# Exploring a nanobody's interface with an anti-sigma factor antagonist

The target, a bacterial anti-sigma factor antagonist: MDINRTHYNRCSVVWANGRIDTNTAPDLEKAFKEVINENKANIVFDMDEVNFISSRGIWVILETQKACKREDGDFVIAQANEDIKKSLDLAGVQHFVHMYDDLIEAVGSF

The starting nanobody, numbered sequentially along its chain: QVQLQESGGGLVQAGGSLRLSCAASGSVSPASSMGWYRQAPGKQREFVAISLLSVQFLAGSVKGRFTISRDNAKNTVYLQMNSLEPEDTAVYYCNVWPGTNDYWGQGTQVTVSA

Folding the sequences together gives this model.
């Protein structure tokens, strides 16, 4: 799993690829925590190259959204594919986290 | 506006079992996250378990020993704790997250004697 971060004036984009599972989710969690610890609680998670997410990965998304809200920020998802959207919808993530098809729209929501 | 009441804590010997309950008063959507955290003396509050629709997730330290379940008709979440160890001694807190604000219970003490 590769993880990249891009910081803009109003938000930070965190990008990851491949599988978000028990082995990789801790690295993603660490990356999100580092961004929030830098007082950058407006996060876009770019899932364009993510092809799988486990319950551990979904928990990381939910805990990160909580952490963002506690800092008066927000957490949104961009570019999740149909299989990822189905997994997130079954878990109820759509009730907490806005999902955008377009990365520019997600960034522009801030 | 949600108020949470934990129950089921107490003193138990190592190897024993307890079942915690948390009843929510007020409106709690079935799509809200409900879960359990715990705090041992002198330590920070730590995650134990979460239930959200089709997802149930437990901390690694309790996986295989604890089970989380939920009765949406009663607005109640349960934590079944088996094979208890002295290290499980803590105040256990219920948490409800509807998406914007945390709601916390007052906590229930669990004490596991050797």

Every structure and outcome here is a computed view of the interface, not a laboratory measurement.

## 1. L52K

Q: The binder's L52, in CDR2, rests against target L62, A91 and F96. Is the L52K mutant predicted to bind better than the starting design?

A: No, it is a poorer predicted binder, so the starting design remains the incumbent. The mutant has no reliable placement on the target, probably because a charge is costly to bury in this nonpolar patch.

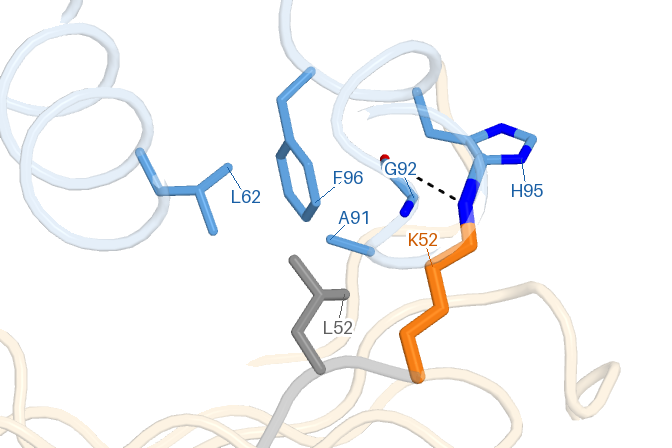
L52K near target L62, A91 and F96, with the old side chain gray, the new one orange and target residues blue. These views use one predicted model apiece and draw its polar contacts as dashes; the text goes by what most predictions agree on, which may be fewer bonds.

## 2. S54N

Q: The binder's S54, in CDR2, hydrogen-bonds to the backbone of target L90. What does S54N do to the interaction?

A: Nothing notable: the predicted interaction holds, and the incumbent stays. Asparagine makes the same bond, so it seems an adequate substitute, although binder G99 loses its backbone hydrogen bond to target Q65.

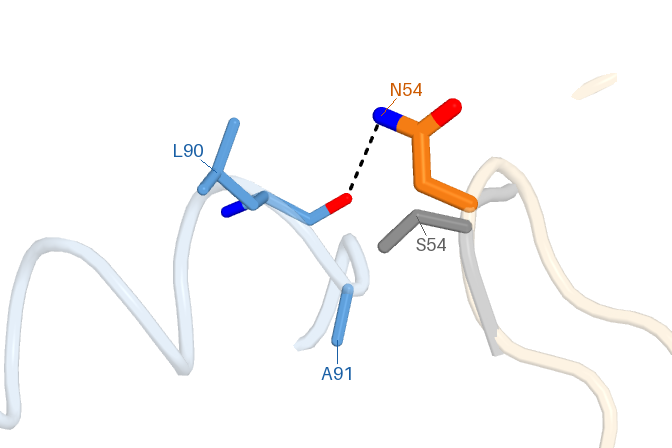
S54N beside target L90 and A91.

## 3. W97F

Q: In CDR3, binder W97 hydrogen-bonds to target Q65 and lies against Q65, K66, K69 and F96. Does W97F reduce predicted affinity?

A: Yes, it does, and the modelled complex becomes uncertain. Phenylalanine is aromatic too, but its smaller surface and lack of a ring NH for hydrogen bonding may explain the loss.

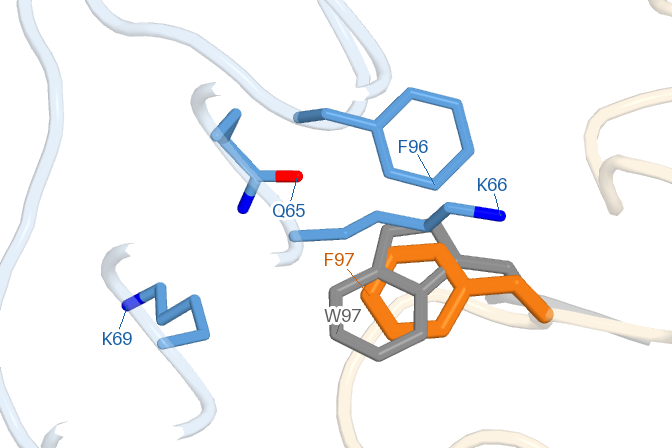
W97F among target Q65, K66, K69 and F96.

## 4. L53F

Q: Binder L53, in CDR2, touches target A91 and G92. Could L53F give a tighter hold?

A: No, the predicted hold stays similar, and leucine is kept. The ring retains those contacts and reaches target H95, which suggests that extra coverage here is worth little.

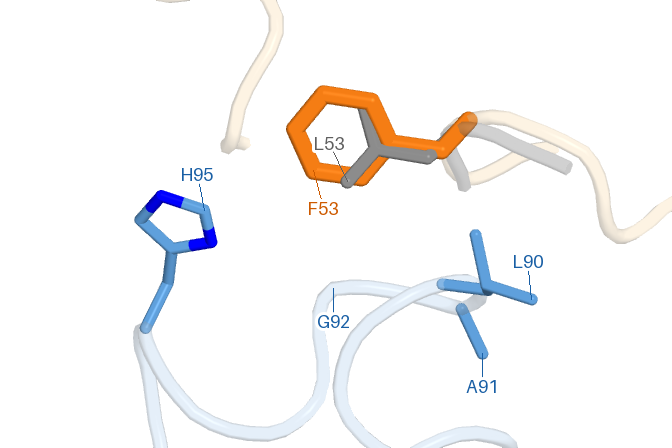
L53F near target A91, G92 and H95.

## 5. N95P

Q: Binder N95, in CDR3, only grazes target K66. What is the likely effect of N95P?

A: A loss in binding is predicted, and no dependable arrangement emerges. So faint a contact hardly explains this. Proline restricts the backbone and removes its NH, which may disturb the start of CDR3.

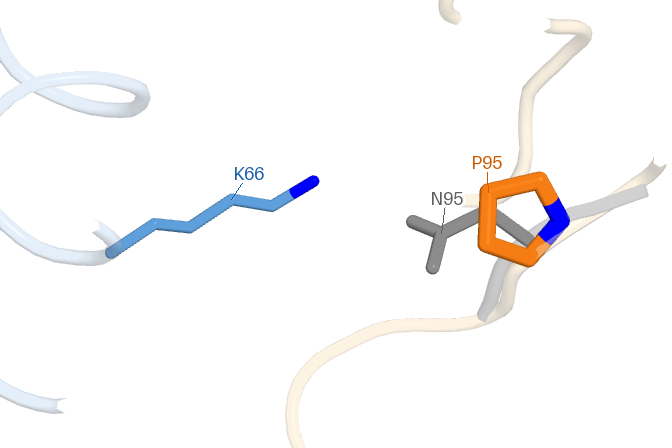
N95P laid onto the incumbent's pose, beside target K66.

## 6. V55Q

Q: Binder V55, in CDR2, sits against target I58 and A91. Is the V55Q mutant a better binder than the incumbent?

A: No, it is predicted to be poorer, and its position on the target is unclear. Glutamine's polar amide is probably a bad match for these nonpolar side chains.

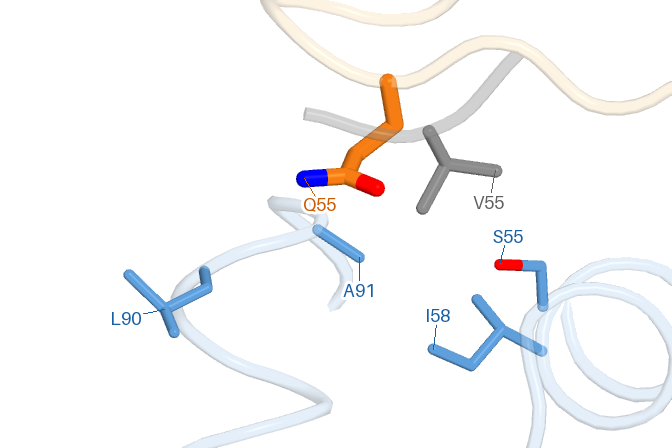
V55Q near target S55, I58, L90 and A91.

## 7. S54T

Q: Binder S54 has a hydrogen bond to the backbone of target L90. What does S54T do to the interaction?

A: It tightens the predicted interaction, and this mutant becomes the incumbent. Threonine keeps the bond and also nestles against L90, while binder V55 gains contact with target S55. The extra methyl group likely adds packing without sacrificing the hydroxyl.

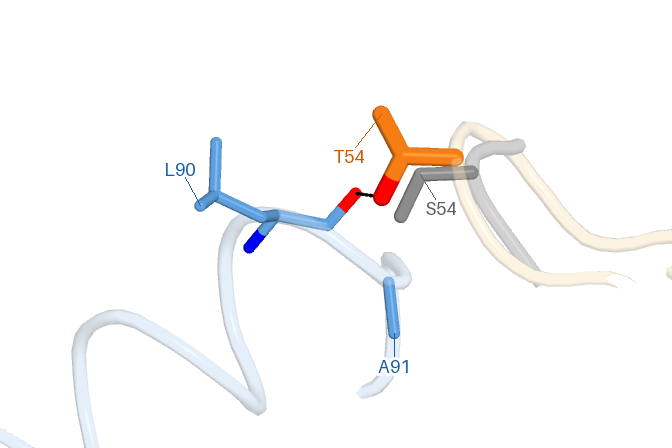
S54T beside target L90 and A91.

## 8. G99S

Q: The backbone of binder G99, in CDR3, hydrogen-bonds to target Q65. Does G99S reduce affinity?

A: Yes, predicted affinity falls sharply. There is no trustworthy complex to inspect, but the loop may need a backbone shape that glycine adopts easily, or may lack room for a side chain.

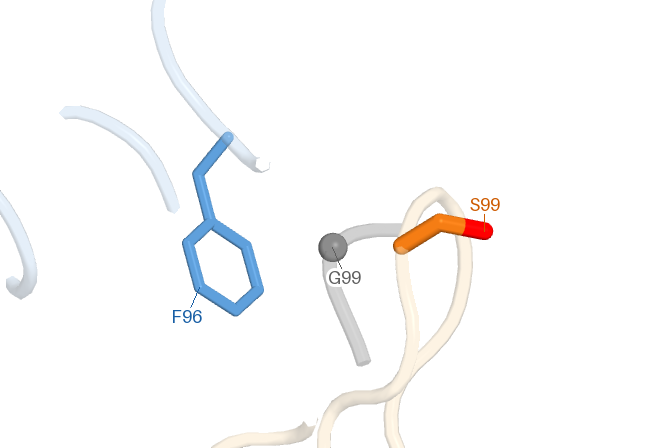
G99S with target F96.

## 9. L52E

Q: In the incumbent, binder L52 contacts target A91 and F96. Could L52E give a tighter hold?

A: No, the predicted hold is far looser, with no settled binding position. Since lysine also does poorly, the likely problem is placing a charge of either sign against a hydrophobic surface.

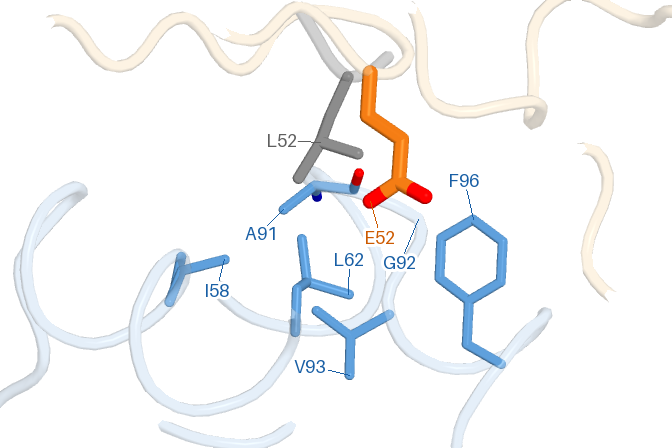
L52E laid onto the incumbent's pose, near target L62, A91, G92 and F96.

## 10. F57L

Q: Binder F57, in CDR2, lies against target S55, R56 and W59. What is the likely effect of F57L?

A: Binding is expected to weaken, and the mutant cannot be placed with confidence. Hydrophobicity alone seems insufficient: a flat aromatic ring probably suits the target's arginine and tryptophan better than branched leucine does.

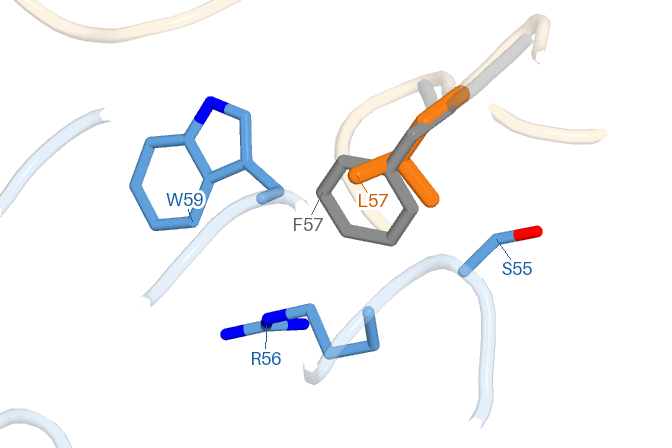
F57L beside target S55, R56 and W59.

## 11. S33Q

Q: Binder S33, in CDR1, only brushes target K66 and F96. Does the S33Q mutant bind better than the incumbent?

A: Yes, it is the better predicted binder, and S33Q is carried forward alongside S54T. Glutamine hydrogen-bonds to target K66 and presses against F96, apparently spanning a gap that serine cannot.

Contacts shift in CDR2 as well. Binder L52 gains target G92, and binder F57 gains target I58 and L62. Meanwhile, binder L53 leaves target A91 and G92, and binder T54 loses its bond to the target's L90 backbone.

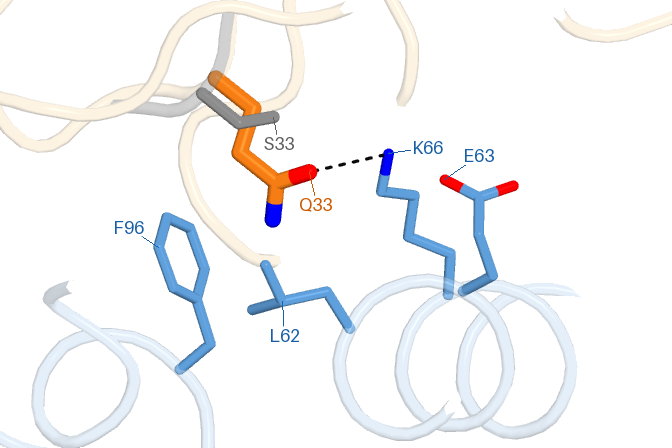
S33Q among target L62, E63, K66 and F96.

## 12. W97R

Q: Binder W97 hydrogen-bonds to target Q65 and leans on K66, K69 and F96. What does W97R do to the interaction?

A: It greatly loosens the predicted interaction, leaving the binding geometry unresolved. The swap removes a broad ring and brings a positive charge near the target's lysines, so lost packing and repulsion may both contribute.

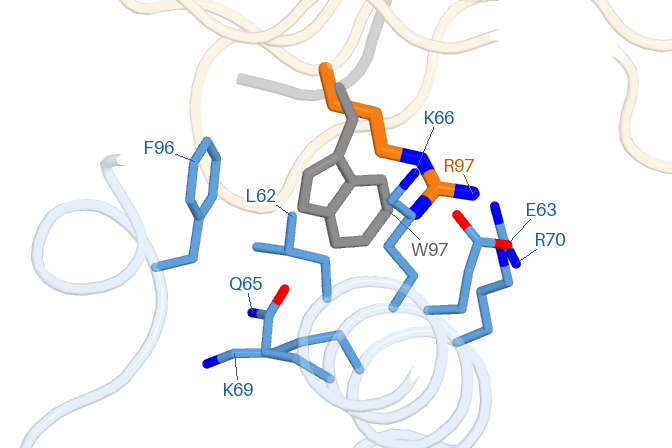
W97R laid onto the incumbent's pose, near target Q65, K66, K69 and F96.

## 13. D102K

Q: Binder D102, in CDR3, forms a salt bridge with target R70. Does D102K reduce affinity?

A: Yes, computed affinity drops steeply, and no reliable complex emerges. Reversing the charge probably turns attraction to the arginine into repulsion.

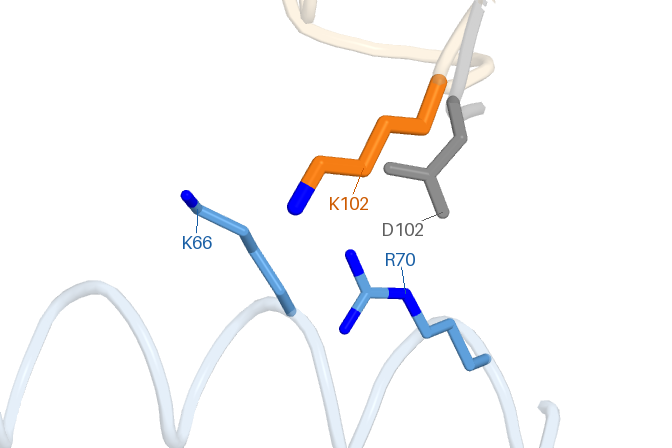
D102K laid onto the incumbent's pose, near target K66 and R70.

## 14. V55F

Q: Binder V55 now rests only on target A91. Could V55F give a tighter hold?

A: Yes, the predicted hold is far tighter, and the swap joins S33Q and S54T in the incumbent. The ring contacts target S55, I58, W59, L62 and A91, apparently filling a largely hydrophobic space that valine leaves open. Nearby, binder F57 gives up target I58 and L62 and regains R56.

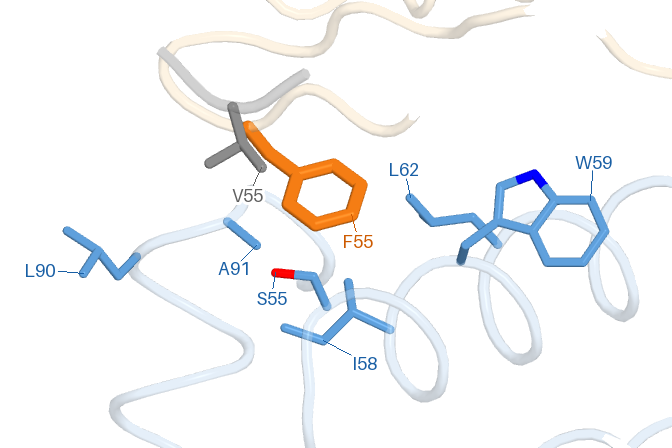
V55F among target S55, I58, W59, L62 and A91.

## 15. F55P

Q: Binder F55 touches target S55, I58, W59, L62 and A91. What is the likely effect of F55P?

A: A large loss in binding is predicted. Proline reaches only target A91, binder Q33 loses target L62, and binder L52 loses target G92 and F96. Binder F57 picks up target I58 and L62, and binder Y37 gains a hydrogen bond to target K66, but these do not compensate. Proline likely leaves the space unfilled and may also distort CDR2.

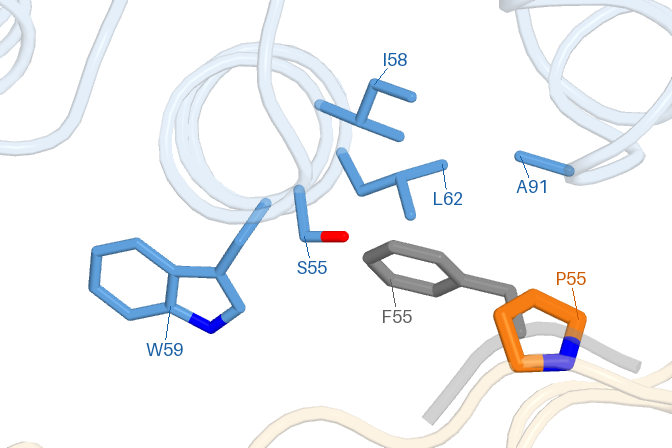
F55P among target S55, I58, W59, L62 and A91.

## 16. L52G

Q: Binder L52 now sits against target L62, G92 and F96. Is the L52G mutant a better binder than the incumbent?

A: No, it is modelled as a poorer one. Glycine makes no consistent contact with the target. Because this swap adds no charge, it suggests that leucine's packing matters in itself.

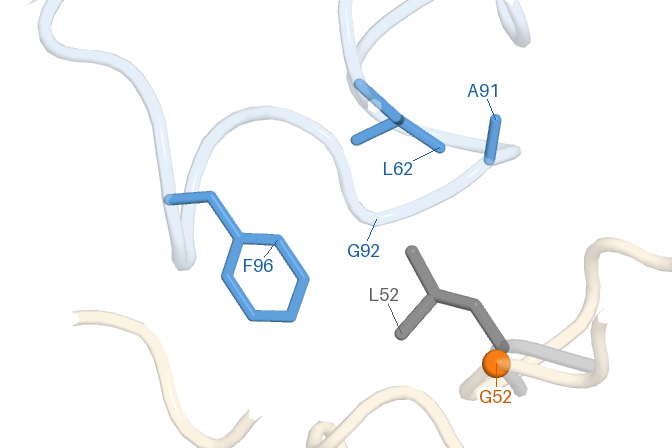
L52G near target L62, A91, G92 and F96.

## 17. S32M

Q: Binder S32, in CDR1, makes only glancing contact with target F96. What does S32M do to the interaction?

A: The predicted interaction is about the same, so serine stays. Methionine also just skims F96, suggesting that added length here finds little to engage.

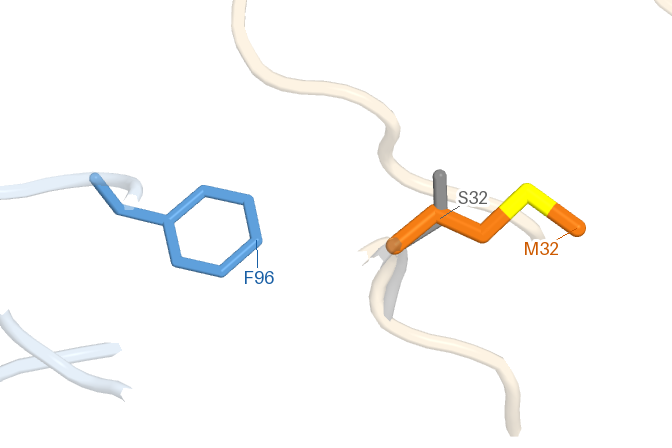
S32M beside target F96.

## 18. L52S

Q: Binder L52 meets target L62, G92 and F96. Does L52S reduce affinity?

A: Yes, predicted affinity falls, and the incumbent stands. Serine hydrogen-bonds to the backbone of target A91, but this apparently cannot repay the loss of leucine's hydrophobic packing.

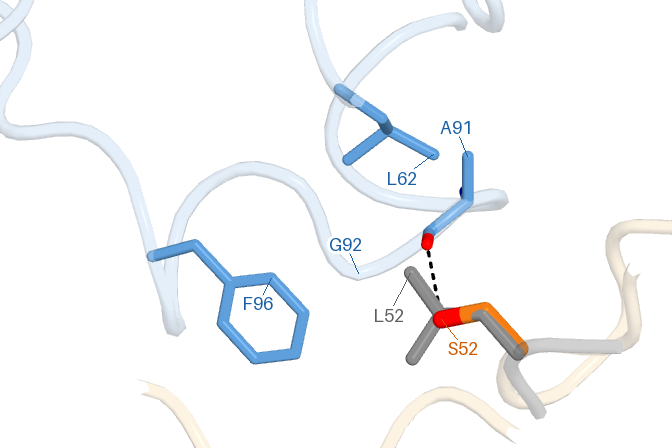
L52S near target L62, A91, G92 and F96.

## What the target wants from a binder

The best design overall carries S33Q, S54T and V55F. It is predicted to bind far better than the starting nanobody, and its interface is modelled with confidence.

Its sequence: QVQLQESGGGLVQAGGSLRLSCAASGSVSPASQMGWYRQAPGKQREFVAISLLTFQFLAGSVKGRFTISRDNAKNTVYLQMNSLEPEDTAVYYCNVWPGTNDYWGQGTQVTVSA

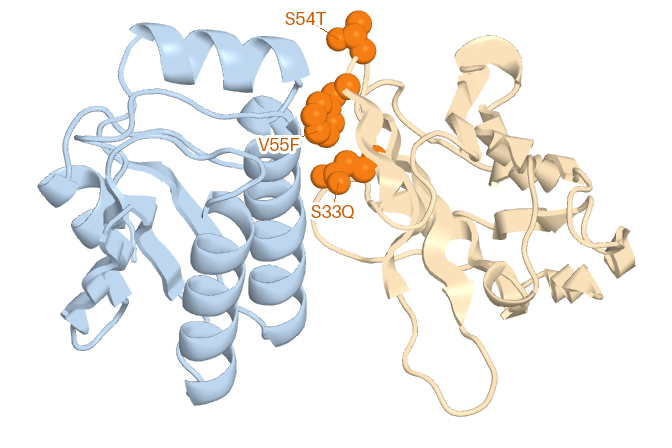
The whole final complex, with the target pale blue, the binder pale orange and the side chains from S33Q, S54T and V55F as orange spheres.

The predictions favor large hydrophobic side chains in CDR2. Phenylalanine at binder position 55 gives the biggest gain, covering the patch around target I58, W59, L62 and A91. Beside it, they favor leucine at binder 52 against target L62 and F96, and an aromatic ring at binder 57 against target R56 and W59.

Along the target's polar, positively charged stretch from Q65 to R70, they favor hydrogen bonds and complementary charge. Binder Q33 reaches target K66, binder W97 and the backbone of G99 bond to target Q65, and acidic binder D102 pairs with target R70. Binder A31, Y37 and F47 contact target H95, E63 and W59 respectively, but no mutant tests them.

Threonine at binder 54 helps when introduced, although its contacts with target L90 are absent from the final interface. The larger side chains tried at binder 32 and 53 make little difference.

In the binder, the predictions disfavor charged or very small residues at 52, glutamine or proline at 55, leucine at 57, phenylalanine or arginine at 97, and a positive charge at 102. They also disfavor proline at 95 and serine in place of G99, perhaps because CDR3 needs to keep its shape.